The target was a STAS/SEC14 domain-containing protein.

Target sequence: MKISTTQKRLEELSEIKYEVHIGKSSEVNYLEIMVLKFMGVYGFGSTGNSDAIFMRAIGEAVLEAWEPGALIIDLSELSYEWGDQLEYVFGMGSYKYRDMPFPIALIVGDKSEEAIRTLLVGIKSTKGLNEIGWVFKEISDAWNYIETKLKEYDSQKLL

Starting minibinder: MSENRAFSSALYYLLKQLGGNLEEDAVIEILQPMKPHFTPDEFRDFAEEVAEYFFGEDDEDFIEYLLQ

Co-folded model of the target and the binder:
Amino acid sequence: MKISTTQKRLEELSEIKYEVHIGKSSEVNYLEIMVLKFMGVYGFGSTGNSDAIFMRAIGEAVLEAWEPGALIIDLSELSYEWGDQLEYVFGMGSYKYRDMPFPIALIVGDKSEEAIRTLLVGIKSTKGLNEIGWVFKEISDAWNYIETKLKEYDSQKLL
Amino acid sequence: MSENRAFSSALYYLLKQLGGNLEEDAVIEILQPMKPHFTPDEFRDFAEEVAEYFFGEDDEDFIEYLLQ
Repeated sequence: MKISTTQKRLEELSEIKYEVHIGKSSEVNYLEIMVLKFMGVYGFGSTGNSDAIFMRAIGEAVLEAWEPGALIIDLSELSYEWGDQLEYVFGMGSYKYRDMPFPIALIVGDKSEEAIRTLLVGIKSTKGLNEIGWVFKEISDAWNYIETKLKEYDSQKLL
Repeated sequence: MSENRAFSSALYYLLKQLGGNLEEDAVIEILQPMKPHFTPDEFRDFAEEVAEYFFGEDDEDFIEYLLQ
């Protein structure tokens, strides 16, 4: 039997960089909140598909490694113009946390906020960014949203 | 009622580049450099969305011109 392999690295998929930051929830003190930040340039259209694959794979890996009770995805330093596959990234953790609440918030940058709004609600929608409910421009607002969700779920005995 | 969101970010980008100029020639001019960022099948579907969005119709001549 002849076996042929080629070495691969996840970094072949994208030049996008990431950082993982973890803090303890003040409202539910046995849970941690992860901030997963992506930085760089998301490719236009289908050119960004490998970026989405990379971001989703990194997300699933870090969620497996640290198993936080909630997630903030920080795109404030990600350049994004268009491409539907970015939405695939927002599904990270959906299988791992399928049997429990797992609140997620998104942070967007000033230059990408309208592009991301149209991705999430469609170009024909009049729903503003502030009406999406889980999307914010500042880390403090995203964190407060997560704390509120965690407190609610804890009081309902869902965690 | 939920609305179809497919290609919405691409349409937003196109609108931004057009800057209010909705003439067919201007639309074509912006779509050509976008074309390499799609698979051929995706670009055909996007061109159909563009024709419907901007002209309110299925414009086969417009689409055929873009796909050549």

All structures and binding outcomes described here were computed, and would need experiments to confirm them.

The first design made two replacements in the binder, Y13I and H37Q. Y13, on the first helix, had rested against the target's E81 and W82, while H37, in a loop, had touched the target's F44 and W82 and hydrogen-bonded with S46 and T47. The pair was predicted to bind much more weakly than the starting design. No reliable bound structure emerged, but taking two rings away from an aromatic patch may have cost important packing.

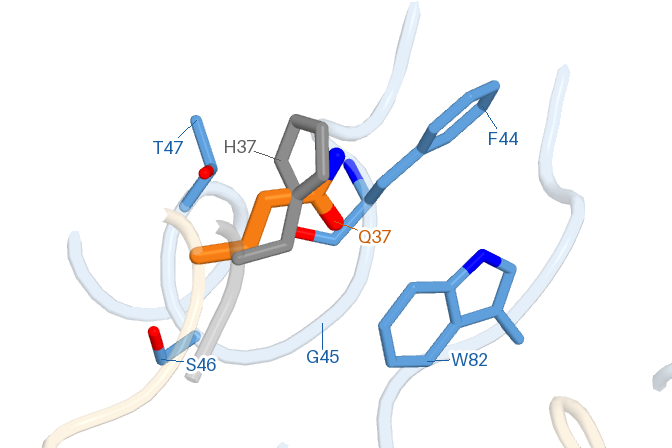
H37Q overlaid on the earlier pose, with the old side chain gray, the new one orange, and target residues including F44, T47 and W82 blue. These views use one predicted model apiece and draw its polar contacts as dashes; the text goes by what most predictions agree on, which may be fewer bonds.

Working again from the starting sequence, the next design combined Y12W, K16P and F38G. Y12 had lain against target E114, A115 and T118, K16 had formed a salt bridge with target E81, and F38 had touched target W82. It came out behind in the prediction, with its placement uncertain. Proline probably disturbed the first helix as well as removing a charge, and glycine left no side chain for packing.

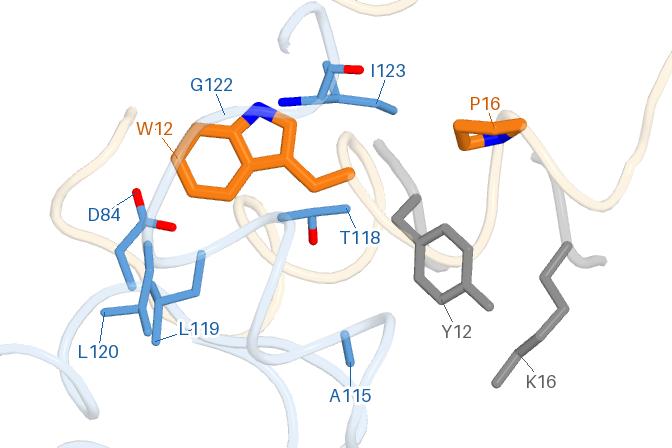
Y12W and K16P overlaid on the earlier pose, with target A115, T118 and I123.

Y12W was then paired with H37Q, changing the tyrosine beside target A115 and T118 and the histidine beside target F44 and W82. By the model, this binder was far less likely to bind than the original. Its contacts could not be trusted, and since neither replacement had been made alone, the loss could not be assigned to one.

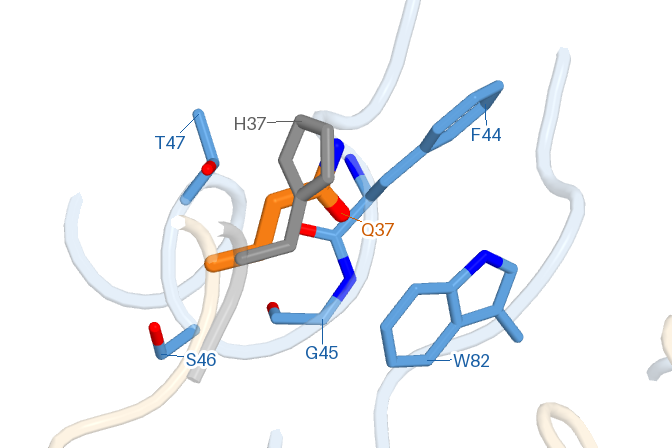
H37Q superimposed on the earlier pose, beside target F44, S46, T47 and W82.

Next came R5M and S9F. R5 had made a salt bridge with target E87 and hydrogen bonds to the backbone of target L119 and L120. S9 had sat against target W82, hydrogen-bonding to Y80 and the backbone of G83. Predicted binding was much weaker than at the start, and the model settled on no clear arrangement. Neither new side chain could reproduce those polar interactions, and phenylalanine was probably too large for the serine's space.

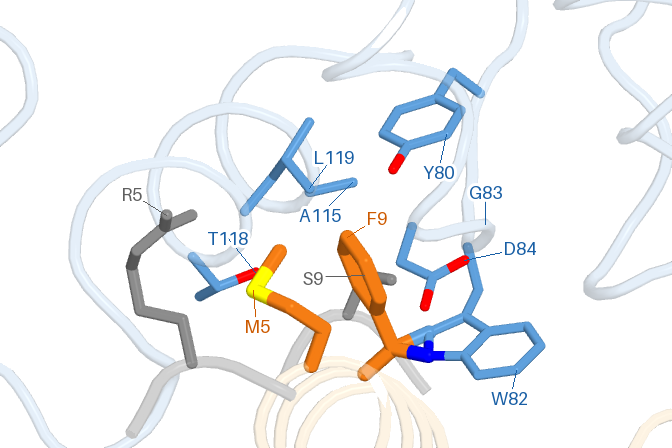
S9F and R5M, with target Y80, W82, G83 and L119.

Another design carried L11W, Y13G and F38Y. The binder's L11 had touched target I123, while Y13 and F38 had both leaned on target W82. It fell far behind the starting design in the prediction and gave no dependable complex. Glycine removes a packing surface and tends to loosen a helix, a plausible cause, though the two enlarged side chains may also have fitted poorly.

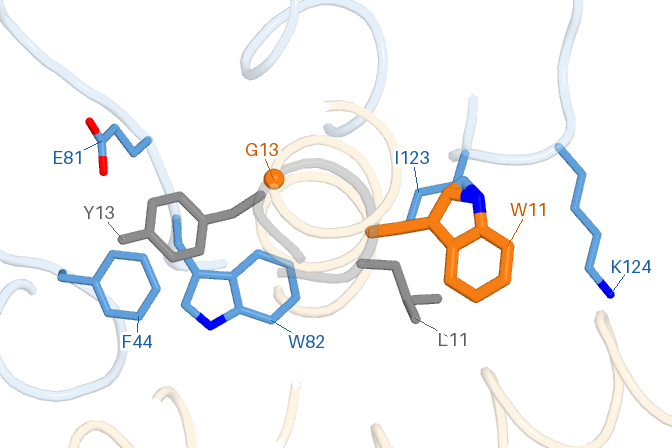
Y13G and L11W, with target F44, E81, W82 and I123.

F38T and E42M altered a ring that met target W82 and a third-helix glutamate that only grazed target S46. Relative to the start, the combination was predicted to be deleterious. Where the new residues sat was unclear, but a small, polar threonine would be expected to cover tryptophan less well than phenylalanine had.

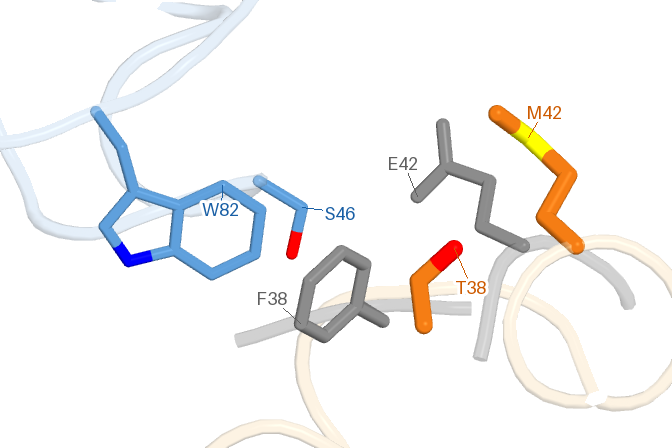
F38T and E42M, with target S46 and W82.

S8F, Y13W and H37V followed. S8 had nestled against the target's T118, G122 and I123, with a hydrogen bond to the I123 backbone, and binder residues Y13 and H37 had both contacted target W82. The model rated the result much less likely to bind than the original and could not place it convincingly. Crowding at positions 8 and 13, or the missing ring at 37, could each have contributed.

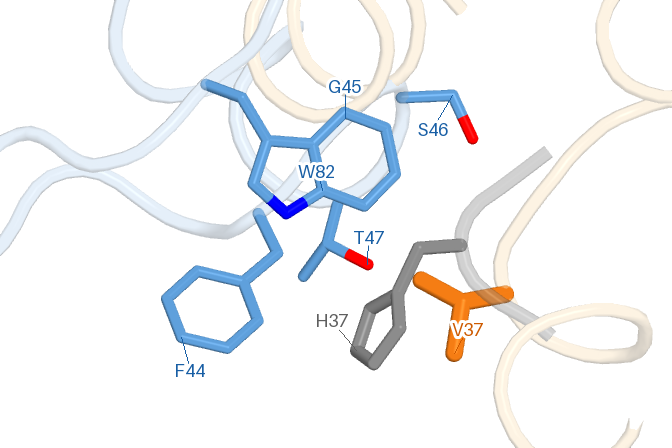
H37V overlaid on the earlier pose, near target F44, T47 and W82.

The next pair was Y13F and M34A. Y13 had touched target E81 and W82, and M34 had reached that same tryptophan from the binder's second helix. This design was predicted to bind far more weakly than the starting one, with no trustworthy pose. Y13F removed only a hydroxyl while M34A removed most of a side chain, so lost methionine packing was a tempting explanation, but the two effects were not separated.

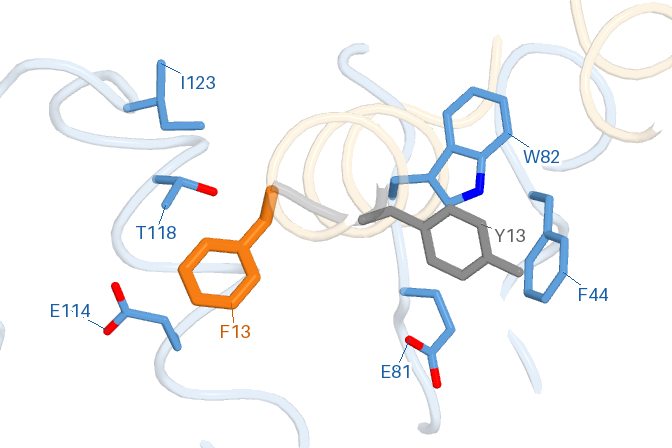
Y13F superimposed on the earlier pose, with target F44, E81 and W82.

E3Y, Y12L and E48R were tried together. E3 had just brushed target S125, Y12 had covered part of the target helix bearing E114, A115 and T118, and E48 had made no lasting contact. The prediction put this design behind the start. Its binding geometry was unresolved, so the contacts offered no explanation.

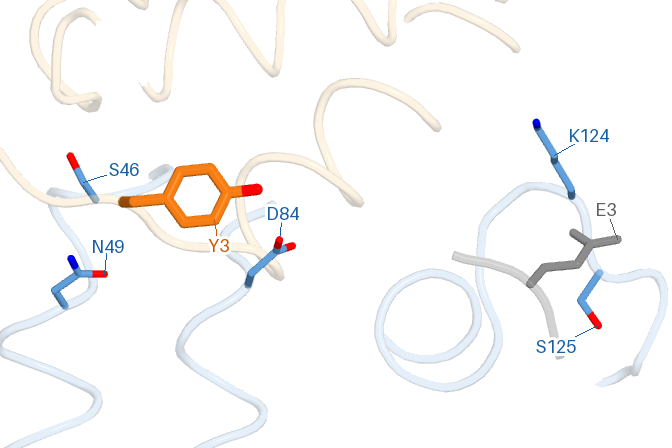
E3Y overlaid on the earlier pose, with target D84, K124 and S125.

Then came F7H, S8I and H37S. The backbone of F7 had hydrogen-bonded to target D84, S8 had bonded to the backbone of target I123, and H37 had lain against target F44 and W82. Binding became much less likely than for the original, by the model, and no clear pose was found. Isoleucine lacks serine's hydrogen-bonding hydroxyl, and a serine at 37 probably offered too little surface to stand in for a ring.

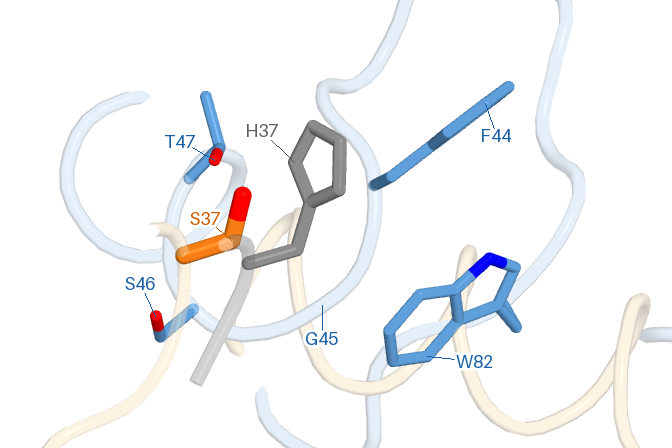
H37S placed on the earlier pose, beside target F44, S46, T47 and W82.

The next design joined S2D with H37Y. S2 had no regular partner on the target, whereas H37 had packed against target F44 and W82 and hydrogen-bonded with S46 and T47. It was predicted to bind more tightly than the start and became the best design so far, so both replacements were carried forward. Y37 kept the backbone hydrogen bonds with target S46 and packed against F44, T47 and W82, giving up the hydrogen bond to T47. D2 still had no steady partner. The larger aromatic ring therefore seemed the likelier source of the gain, although an effect of the added charge could not be excluded.

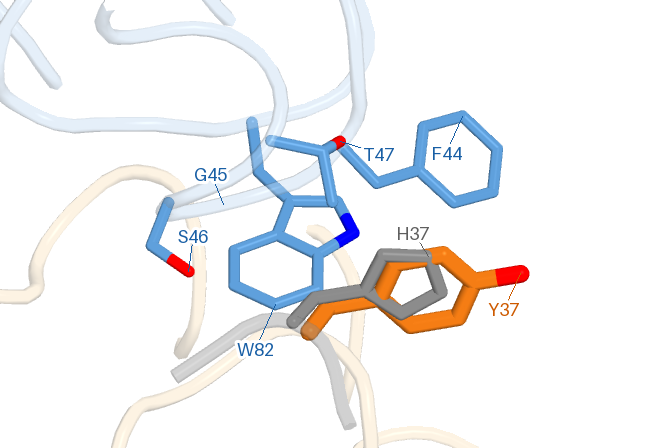
H37Y among target F44, G45, S46, T47 and W82.

On that new background, M1I, S9F and M34F were introduced. M1 had touched target D84, S9 had hydrogen-bonded to target Y80 and G83, and M34 had rested on target W82. The design came out far behind the best design so far in the prediction, without a reliable placement. Phenylalanine at 9 was again a suspect for crowding, though either companion might have added to the loss.

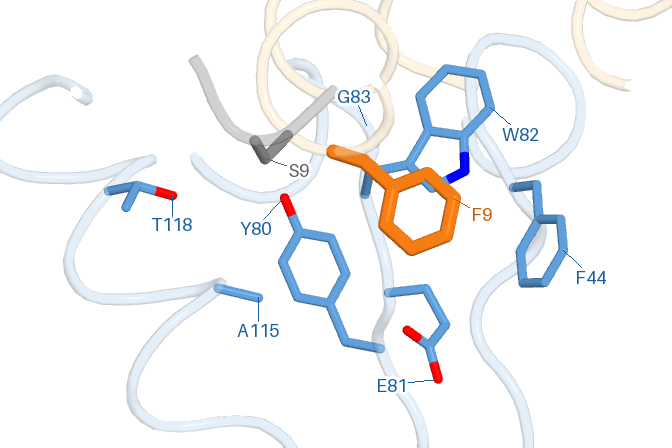
S9F overlaid on the earlier pose, with target Y80, W82, G83 and T118.

S9L and L15R changed the serine beside target Y80, W82 and G83 and a leucine that lay against target I123. The pair was predicted to be strongly deleterious compared with the best design so far, and the bound structure was left in doubt. Leucine may have been too bulky at 9, where it also removed the hydroxyl, while arginine put a charge where a hydrophobic contact had been.

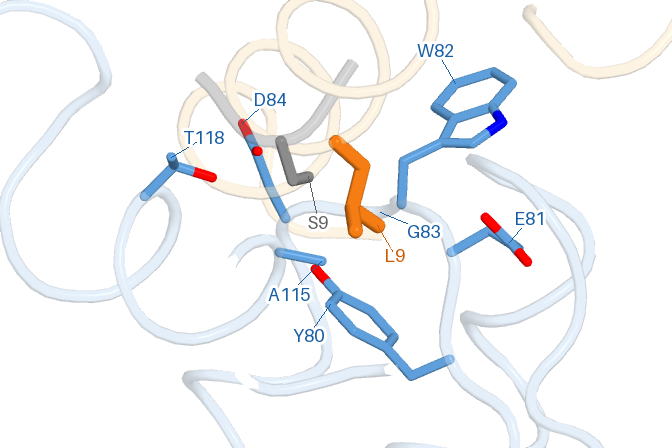
S9L superimposed on the earlier pose, with target Y80, W82 and G83.

S9T, Y12L and L22T came next. S9 had held its hydrogen bonds to target Y80 and G83, Y12 had packed against target E114, A115 and T118, and L22 had sat in a loop with no consistent target contact. This design was predicted to bind much more tightly. It became the best design so far, and all three replacements were kept alongside S2D and H37Y.

T9 retained the hydrogen bond to the backbone of target G83 and, though it lost the one to Y80, packed against Y80, W82, T118 and L119. Threonine adds just a methyl group to serine, and plausibly filled spare room without giving up the hydroxyl. L12 preserved the tyrosine's contacts and also reached target I123. Elsewhere, binder K16 switched its salt bridge from target E81 to E114, binder Y13 exchanged target E81 for F44, and binder Y53 lost touch with target K124. No single replacement could take the credit, and Y12L had already appeared in a losing design with different companions.

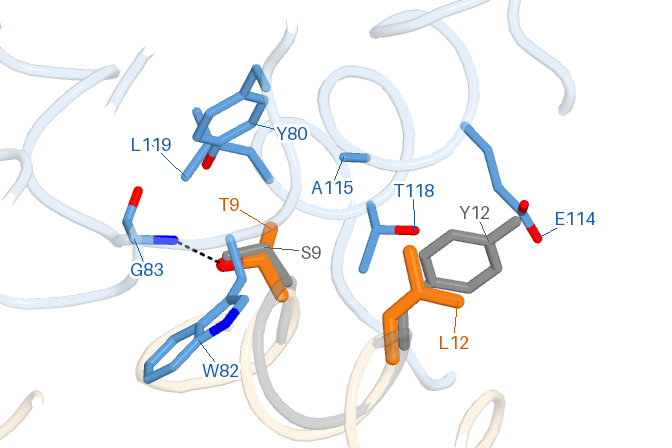
S9T and Y12L, with target Y80, W82, G83, E114, A115, T118 and L119.

From there, a design combined S8N, N21D and A47S. S8 had been touching target G122 and I123 and bonding to the I123 backbone, while the other two had no stable contacts with the target. Predicted binding was far weaker than for the best design so far. N8 kept that hydrogen bond but no longer packed against I123, and both N8 and T9 gained hydrogen bonds to target D84. However, binder M1 left target D84 and E87, and R5 lost its bond to target L119. The new bonds apparently did not make up for the losses.

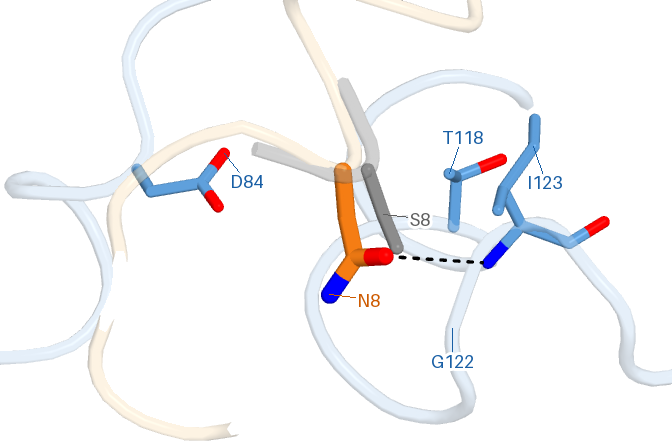
S8N with target D84, T118, G122 and I123.

S8N was also tried with E3Y and R5P. S8 had sat beside target G122 and I123, and E3 had no steady partner. R5 had paired with target E87, bonded to the L119 backbone and packed along V121 and G122. The prediction placed this design behind the best design so far. Y3 and N8 made backbone hydrogen bonds to target K124 and D84, respectively, and P5 touched target I123 and K124. These probably could not offset the loss of the arginine's interactions, along with the contacts of binder M1 and F7 with target D84.

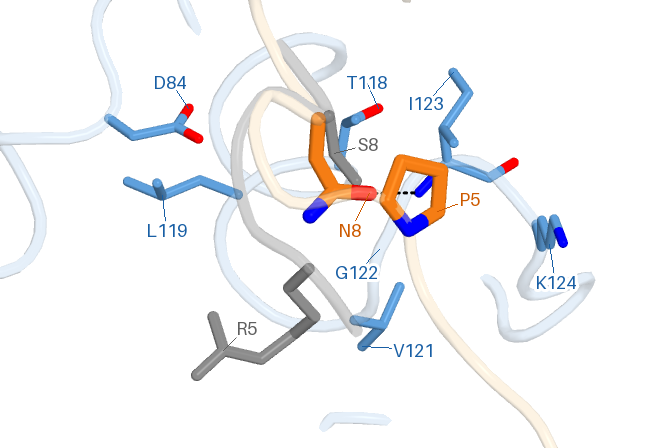
S8N and R5P, with target D84, L119, G122, I123 and K124.

Another combination was M1G, S8N and F38M. M1 had rested on target D84 and E87, S8 on target G122 and I123, and F38 on target W82. By the model, it was much less likely to bind than the best design so far. M38 still reached W82, but G1 made no lasting contact, N8 stopped packing on I123, and binder R5 slipped away from target L119, V121 and G122. A looser grip by the binder's N-terminal segment was a plausible cause.

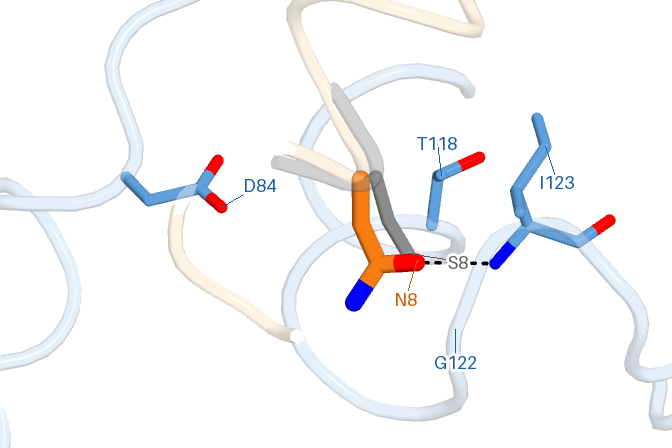
S8N beside target D84, G122 and I123.

S8N was then joined by E29A and V50A. Of the original residues, only S8 had consistently met the target, at G122 and I123, while E29 and V50 lay on the binder's second and third helices. The set was predicted to be strongly deleterious against the best design so far. N8 kept the serine's contacts and T9 gained a hydrogen bond to target D84, yet M1 lost D84 and R5 lost target L119 and V121. Position 5 had lost its bond to L119 in every design containing S8N, suggesting that asparagine displaced the neighboring loop. The alanines might also have affected the binder's own fold.

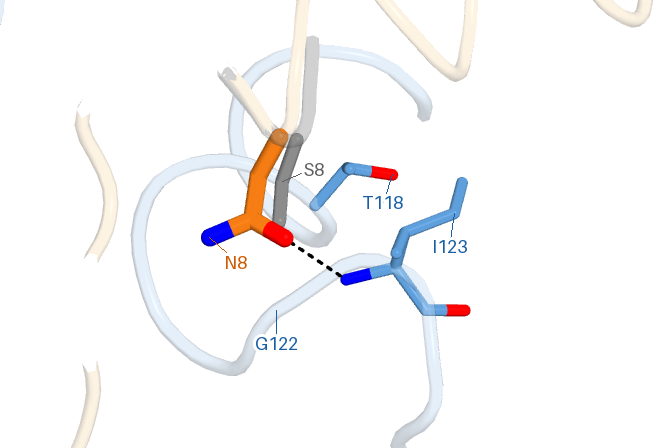
S8N with target T118, G122 and I123.

The best design overall carried S2D, S9T, Y12L, L22T and H37Y. It was predicted to bind much more tightly than the starting minibinder, with a confidently modelled interface.

Final sequence: MDENRAFSTALLYLLKQLGGNTEEDAVIEILQPMKPYFTPDEFRDFAEEVAEYFFGEDDEDFIEYLLQ

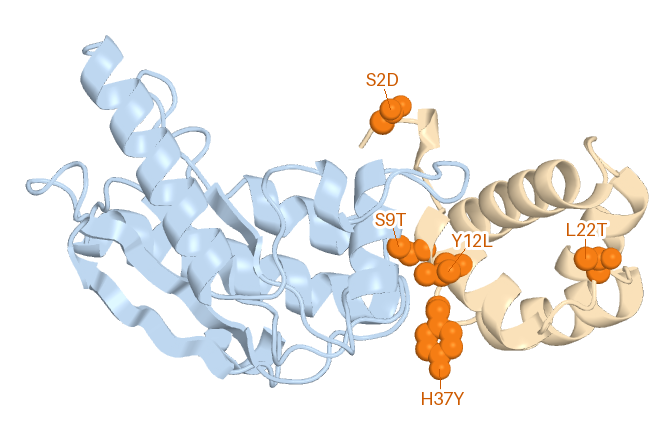
The whole final complex, with the target pale blue, the binder pale orange and the side chains that differ from the start as orange spheres.

For this target, the predictions favored a binder that surrounded the target's W82 with nonpolar surface, supplied by T9, A10, Y13, M34, Y37 and F38. Binder position 37 did best with an aromatic ring, with tyrosine covering target F44 and T47 while its backbone bonded to S46. Position 9 appeared to need a small side chain with a hydroxyl, preferably threonine. Binder leucines 11, 12 and 15 formed a second hydrophobic patch around target I123, with a compact serine at 8 bonding to that residue's backbone. Positive charges at binder R5 and K16 paired with target E87 and E114, and M1 and the backbone of F7 engaged target D84.

The predictions disfavored larger side chains at binder position 8, leucine or phenylalanine at 9, and loss of the ring at 37. Designs that replaced R5, Y13, M34 or F38, or put glycine or proline into the first helix, also fell behind. Because every design changed several residues at once, these preferences were inferred from combinations, and were best supported where a pattern recurred.